A glutamate on the side of a helix, ringed in the starting model by a tyrosine, a threonine, an arginine and an asparagine from the binder, was the most distinctive residue of this site. It belonged to a plasmid stabilization system protein from Planctomycetota, and the binder was a nanobody. Every structure and every effect on binding described here came from computation, with nothing measured.

The target sequence was: MDYKLIWSPDALTDIEAIGDYISRDSAFYAESTVLKIYESPQSLVNFPKQGRVIPEIGNQNIRELFVFQYRIIYEIKCDEIHILTVIHGKRLLERDQI

The starting nanobody was: EVQLVESGGGLVQPGGSLRLSCAASGVTSSSIYMGWFRQAPGKGREFVATHSSVRGRPRTNYADSVKGRFTISRDNAGNSVYLQMNSLRAEDTAVYYCLFVVASDSGGYYLYAYWGQGTQVTVSS

The two are predicted to dock like this:
């Protein structure tokens, strides 16, 4: 089954905020992280369930990938994979981010 | 199909200047992230300068080695990105690649990253 990868505007805003935050200390690390976050979810189109179910949610269709210390939160919806938000790994996912 | 063409490379003496251009053709959607990367012989590709603008939030970054000497810019339509390189040094010698991350139609639902073919910059006396 061919899945389509769809990025929410909120996830794009999160990526830019992450890049801005990291760039205060390291432009190299900021851009390496941003690109890795853009690239990592591509594998989901072949392996949509490779991310783990998020512990604080428990929904089989809402999962996460880790990139460095960041969590890429995504939802499987029919033949689409929606990248919902990107948050730091030490932060709990808030209900309004889903 | 999207194609990226870099231009403006060449041979220049230390202390000189070059301006790189990258023109995107076949773009039907907005570019949200664009920049310049470079690869010297025997090394990995490294970040030089980037610019993004997502929902009115601009971000511009430079590698420490080029900060103050290089300036990234773009045209208003977002189909071209430029790198003004001043005070060039021997260690700036590399193939320079442009990158565009393009969002399809509906505000970023499909993202595609495109790399240019590279343009050679050589700084030598």
């Amino acid at each position: 089954m061919d899945y389509k990868l769809i990025w929410s505007p909120d996830a794009l805003t999160d990526i830019e905020a992450i890049g801005d935050y990291i760039s205060r200390d390291s432009a190299f690390y900021a851009e390496s992280t941003v690109l890795k976050i853009y690239e990592s979810p591509q594998s989901l189109v072949n392996f949509p369930k490779q991310g783990r179910v998020i512990p604080e949610i428990g929904n089989q269709n809402i999962r996460e990938l880790f990139v460095f210390q960041y969590r890429i939160i995504y939802e499987i919806k029919c033949d689409e994979i929606h990248i919902l938000t990107v948050i730091h790994g030490k932060r709990l996912l808030e209900r309004d981010q889903i | 199909e999207v194609q990226l063409v870099e231009s403006g490379g060449g041979l220049v003496q230390p202390g000189g200047s070059l301006r790189l251009s990258c023109a995107a053709s076949g773009v039907t959607s907005s570019s949200i992230y664009m920049g310049w990367f470079r690869q010297a012989p025997g090394k990995g590709r490294e970040f030089v300068a980037t610019h993004s603008s997502v929902r009115g939030r601009p971000r511009t970054n430079y590698a420490d080695s080029v900060k103050g000497r290089f300036t990234i810019s773009r045209d208003n339509a977002g189909n071209s990105v430029y790198l003004q390189m001043n005070s060039l040094r021997a260690e700036d010698t590399a193939v320079y690649y442009c990158l565009f991350v393009v969002a399809s139609d509906s505000g970023g639902y499909y993202l595609y990253a495109y790399w240019g073919q590279g343009t050679q910059v050589t700084v030598s006396s």

With residues numbered sequentially along each chain, that glutamate was target E31. Nearby, target E16 faced the binder's CDR2, while target L35, Y38 and the strand residue W7 faced CDR3. Each variant was built on the current lead and compared with it.

The first variant was L111V, in CDR3, and predicted affinity rose. Leucine had rested against target W7 and Y38. Valine kept both and also touched L12, while binder N61 gained a hydrogen bond to target S23. The shorter side chain may have nestled more easily among the aromatic rings. This became the current lead.

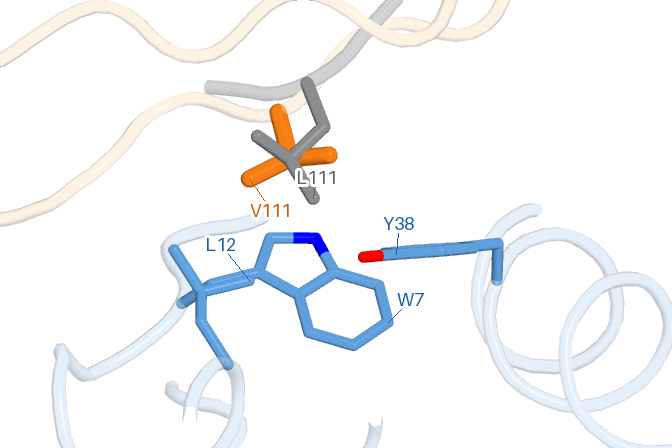
L111V beside target W7, L12 and Y38, with the old side chain in gray, the new one in orange and target residues in blue. Each close-up shows one of several predicted models, with close polar atoms joined by dashes; only those that persist from model to model count as bonds in the text.

S52L, in CDR2, brought a large predicted loss. Serine had formed a hydrogen bond to target E16, and with leucine the complex could not be modelled reliably. Leucine has no hydroxyl to offer a carboxylate, and its bulk may also have crowded the site.

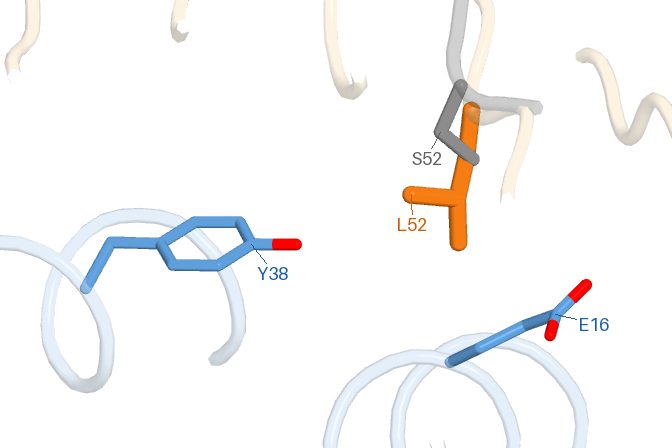
S52L with target E16 and Y38.

With T50D, also in CDR2, predicted affinity fell sharply. Threonine had lain against target E31 and hydrogen-bonded to it, whereas the variant had no dependable binding position. Aspartate probably replaced a suitable donor with a charge that repelled the glutamate.

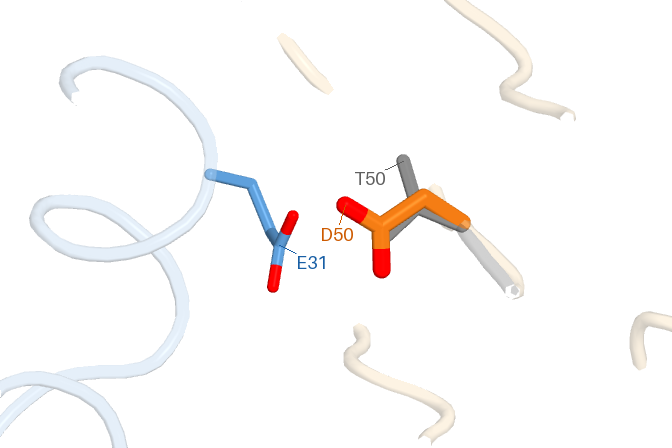
T50D near target E31, with the variant laid onto the earlier design's pose.

Y33T, in CDR1, made predicted binding much weaker. Tyrosine had hydrogen-bonded to target E31 while lying across E31, V34 and Y38. The threonine variant gave no trustworthy arrangement. Although threonine has a hydroxyl too, it was presumably too short to reach the glutamate or cover the helix.

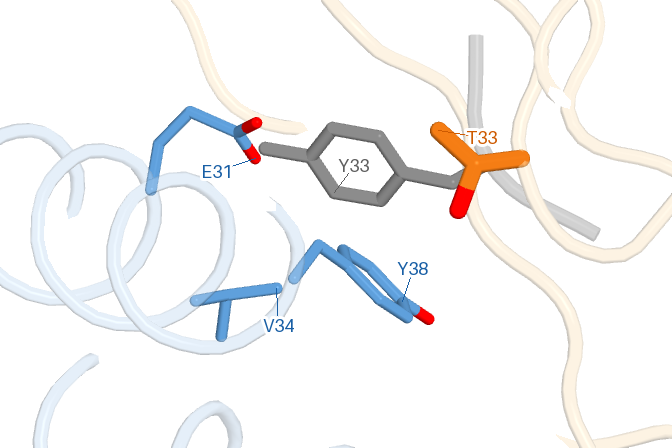
Y33T with target E31, V34 and Y38.

T50R/R59K, a pair of CDR2 edits, gave a predicted loss. T50 had bonded to target E31, and R59 had made salt bridges to target E16, D20 and E31 while lying along G19 and D20. The new placement was uncertain, so neither edit could be singled out. Arginine may have been too large for position 50, and lysine may have bridged the acids less well than arginine's broad guanidinium group.

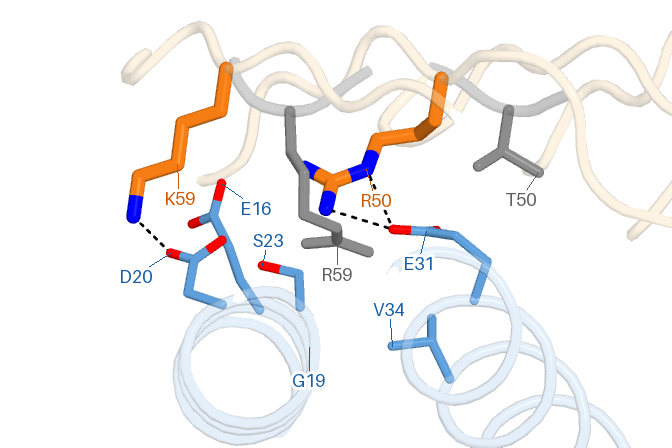
T50R/R59K among target E16, G19, D20, S23, E31 and V34.

For A113I, in CDR3, predicted affinity rose substantially. Alanine had made no consistent contact, but isoleucine reached target Y38, E39 and Q42. It likely filled vacant space against the tyrosine ring and the carbon stems of the polar residues. Binder V111 lost touch with target L12, and binder W115 lost a hydrogen bond to target E39, apparently at little cost. The current lead now carried L111V/A113I.

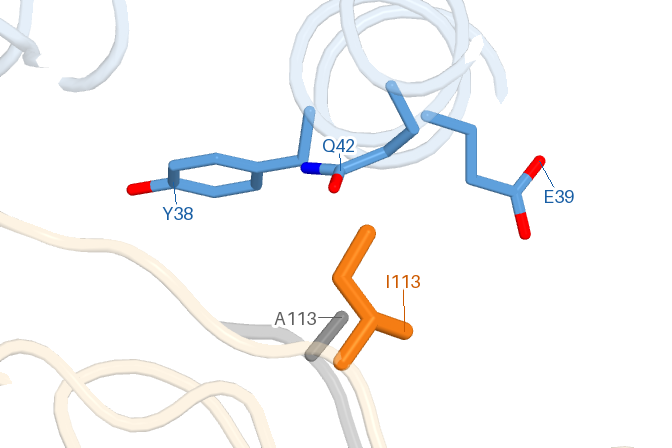
A113I with target Y38, E39 and Q42.

V111T led to much weaker predicted binding. Valine had touched target W7 and Y38, while threonine stayed against W7 and hydrogen-bonded to it but lost Y38. Elsewhere, binder W115 regained its bond to target E39 and binder R55 lost contact with target T13. Since valine and threonine are nearly the same shape, the result suggested that this spot preferred a methyl to a hydroxyl, even a hydroxyl with a partner.

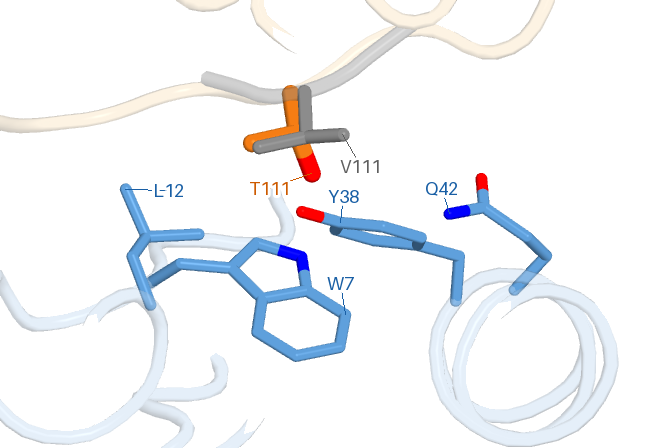
V111T with target W7, L12, Y38 and Q42.

Predicted affinity fell with I113Q. Where isoleucine had pressed against target Y38, E39 and Q42, glutamine only grazed Y38 and E39. Binder Y33 also traded target Y38 for L35, and binder W115 lost L35. A flexible, polar side chain seemed a poor substitute for compact hydrocarbon here.

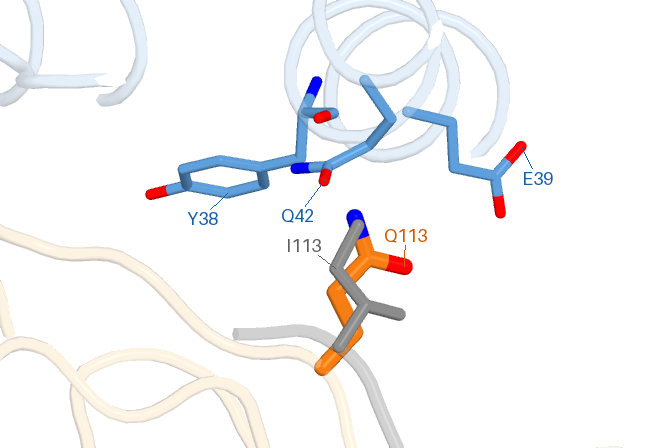
I113Q with target Y38, E39 and Q42.

The variant Y33F/R57K, spanning CDR1 and CDR2, showed weaker predicted binding. Phenylalanine still lay against target E31 and V34, but lacked tyrosine's hydrogen bond to E31 and its contact with Y38. At position 57, arginine and lysine alike only brushed target E16. The missing hydroxyl was the likelier cause, though the edits were not tested separately.

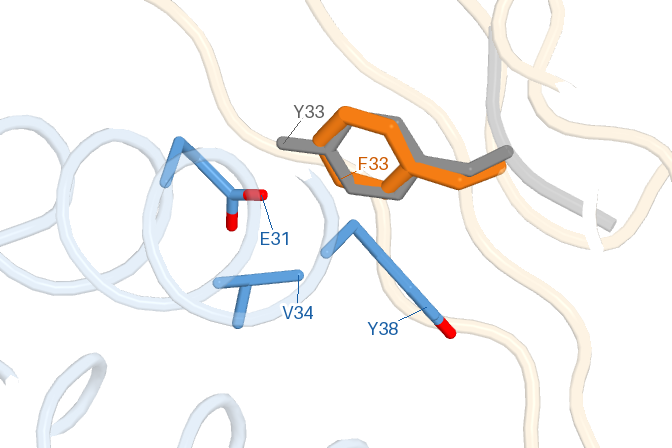
Y33F with target E31, V34 and Y38.

V111A produced a large predicted loss. Alanine kept valine's contact with target W7 but no longer reached Y38. Binder Y33 also stopped resting against target E31, and binder Y109 against target W7. A lone methyl was probably too small to span the gap between the rings.

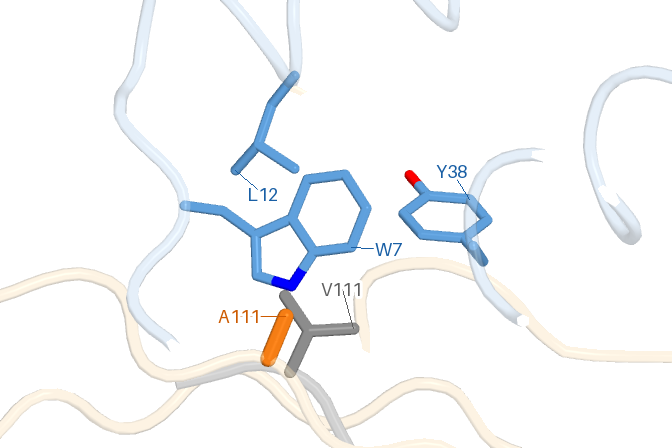
V111A with target W7, L12 and Y38.

With V101I/Y110I, both in CDR3, predicted binding was stronger. Position 101 touched target Y38 before and after, while position 110 shifted along the target strand from I6 to K4. Binder Y33 lost its contact with Y38. The extra carbon at 101 may have improved the fit, or isoleucine at 110 may have suited the neighboring strand, but the contacts did not settle which mattered. Both edits joined the current lead.

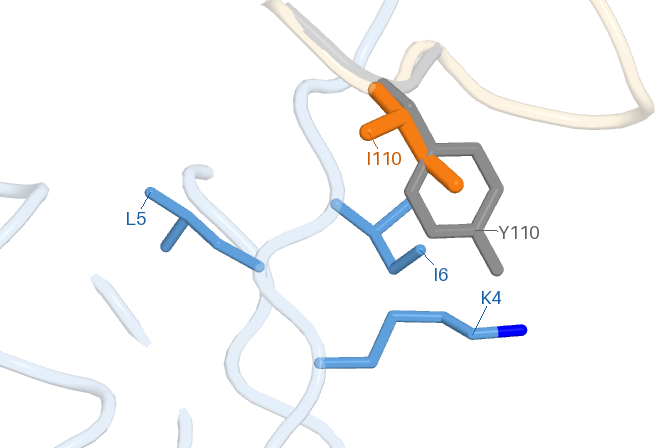
Y110I with target K4, L5 and I6.

I101E sent predicted affinity steeply down. Isoleucine had leaned on target Y38, and with glutamate no credible complex emerged. Burying a charge against this largely nonpolar part of the helix would plausibly be costly.

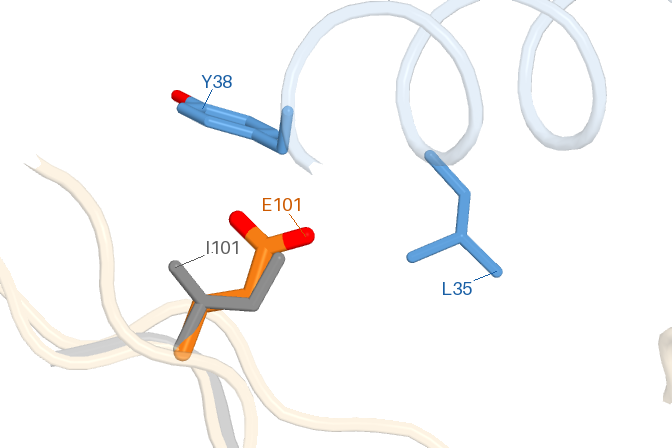
I101E near target L35 and Y38, with the variant laid onto the earlier design's pose.

S106G, in CDR3, left predicted affinity essentially unchanged. Neither serine nor glycine made lasting contact with the target, so there was probably little to gain or lose. The current lead kept its serine.

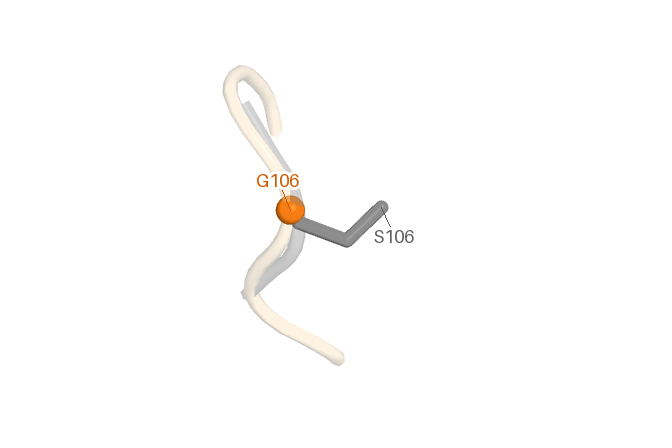
S106G, with no target residue close enough to be drawn.

Predicted binding held about level with L99I, at the base of CDR3. Both isomers touched target L35, which seemed to accept either shape. Binder R57 picked up target A17, while binder T50 stopped resting against target E31, R59 lost a hydrogen bond to the backbone of target E16, and I113 lost target Q42. The edit was not carried forward.

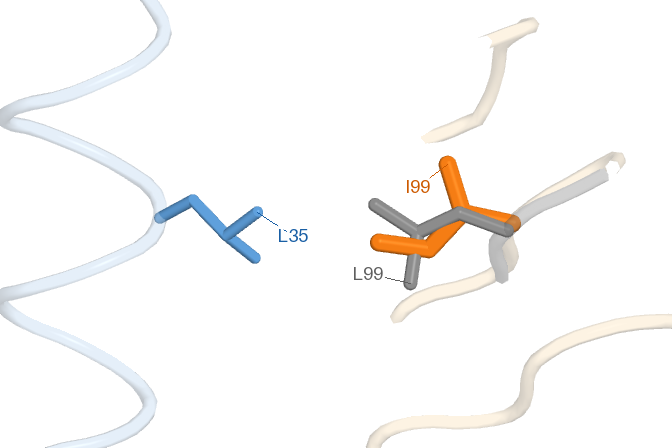
L99I with target L35.

I113P resulted in a predicted loss. Of isoleucine's partners, target Y38, E39 and Q42, proline kept only Q42, although the backbone of binder V111 gained a hydrogen bond to that glutamine. Like alanine and glutamine, proline apparently could not cover this stretch of helix as isoleucine did.

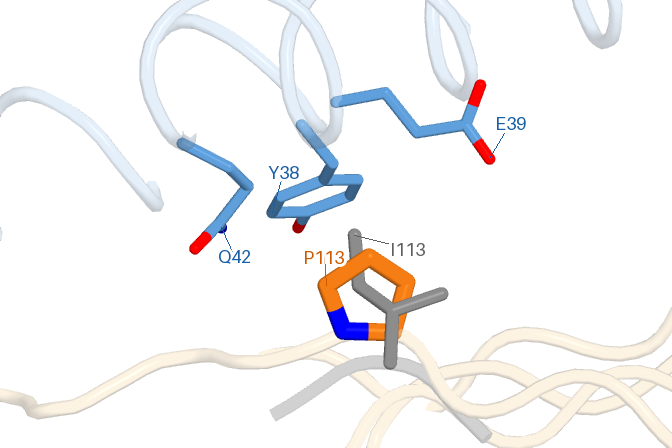
I113P with target Y38, E39 and Q42.

V111F made predicted affinity fall a long way. Phenylalanine retained valine's contacts with target W7 and Y38 and added L12, so the contacts alone did not explain the result. The ring may have been too bulky, which would agree with valine's advantage over leucine.

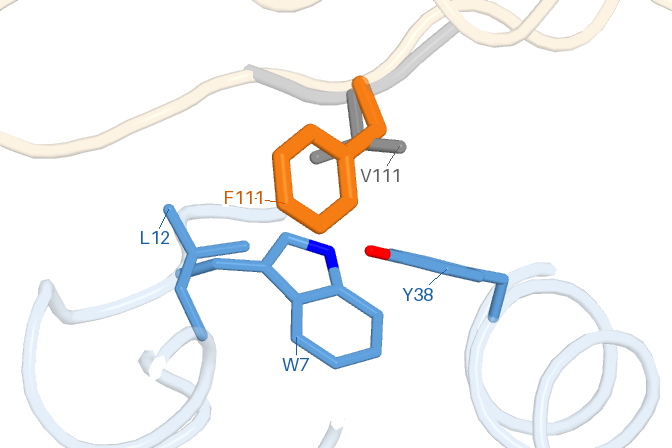
V111F with target W7, L12 and Y38.

R57A, in CDR2, made no appreciable difference to predicted binding. In the current lead, arginine had formed a salt bridge with target D20, whereas alanine merely skimmed E16. That bridge may have been dispensable, since binder R59 also paired with D20 in the current lead. The arginine stayed.

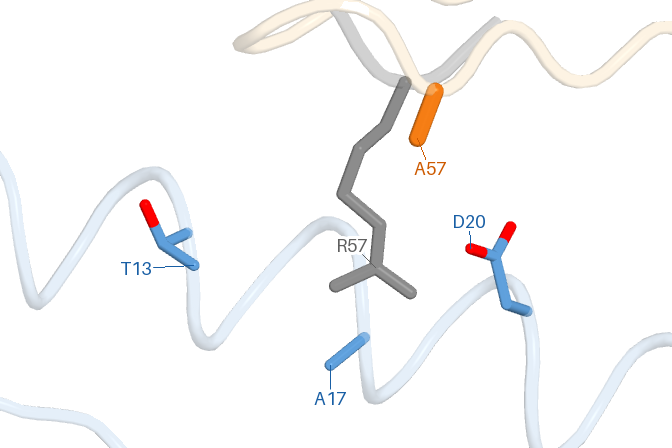
R57A with target T13, A17 and D20.

The best design overall was therefore V101I/Y110I/L111V/A113I, with every retained edit in CDR3. Its interface was modelled with confidence, and its predicted binding was much stronger than that of the starting nanobody.

Its sequence was: EVQLVESGGGLVQPGGSLRLSCAASGVTSSSIYMGWFRQAPGKGREFVATHSSVRGRPRTNYADSVKGRFTISRDNAGNSVYLQMNSLRAEDTAVYYCLFIVASDSGGYIVYIYWGQGTQVTVSS

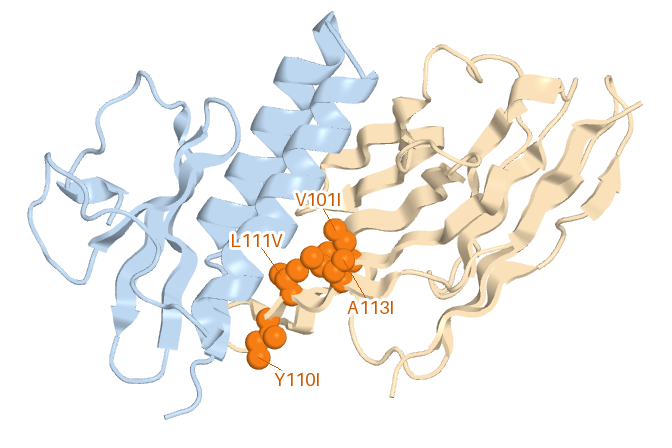
The whole final complex, with the target in pale blue, the binder in pale orange and side chains that differ from the start as orange spheres.

Taken together, the predictions favored keeping the polar partners of the target's acids: tyrosine at binder position 33 and threonine at 50 for E31, and serine at 52 for E16. Binder R59 bridged target E16, D20 and E31, though it was never edited alone. Binder N61 also bonded to E31, and framework F47 covered target A27 and F28, both untested. The predictions argued against a charge at 50, a bulky hydrocarbon at 52 and a short side chain at 33.

Around target W7, L35 and Y38, the predictions favored aliphatic side chains of well-matched size: valine at binder position 111, isoleucine at 113, leucine or isoleucine at 99, and isoleucines at 101 and 110, supported only as a pair. These accompanied a backbone hydrogen bond from binder Y109 to target W7, while positions 57 and 106 tolerated the smaller residues tried. The choices to avoid, by these predictions, were an acid at 101, alanine, glutamine or proline at 113, and a polar, undersized or bulky side chain at 111.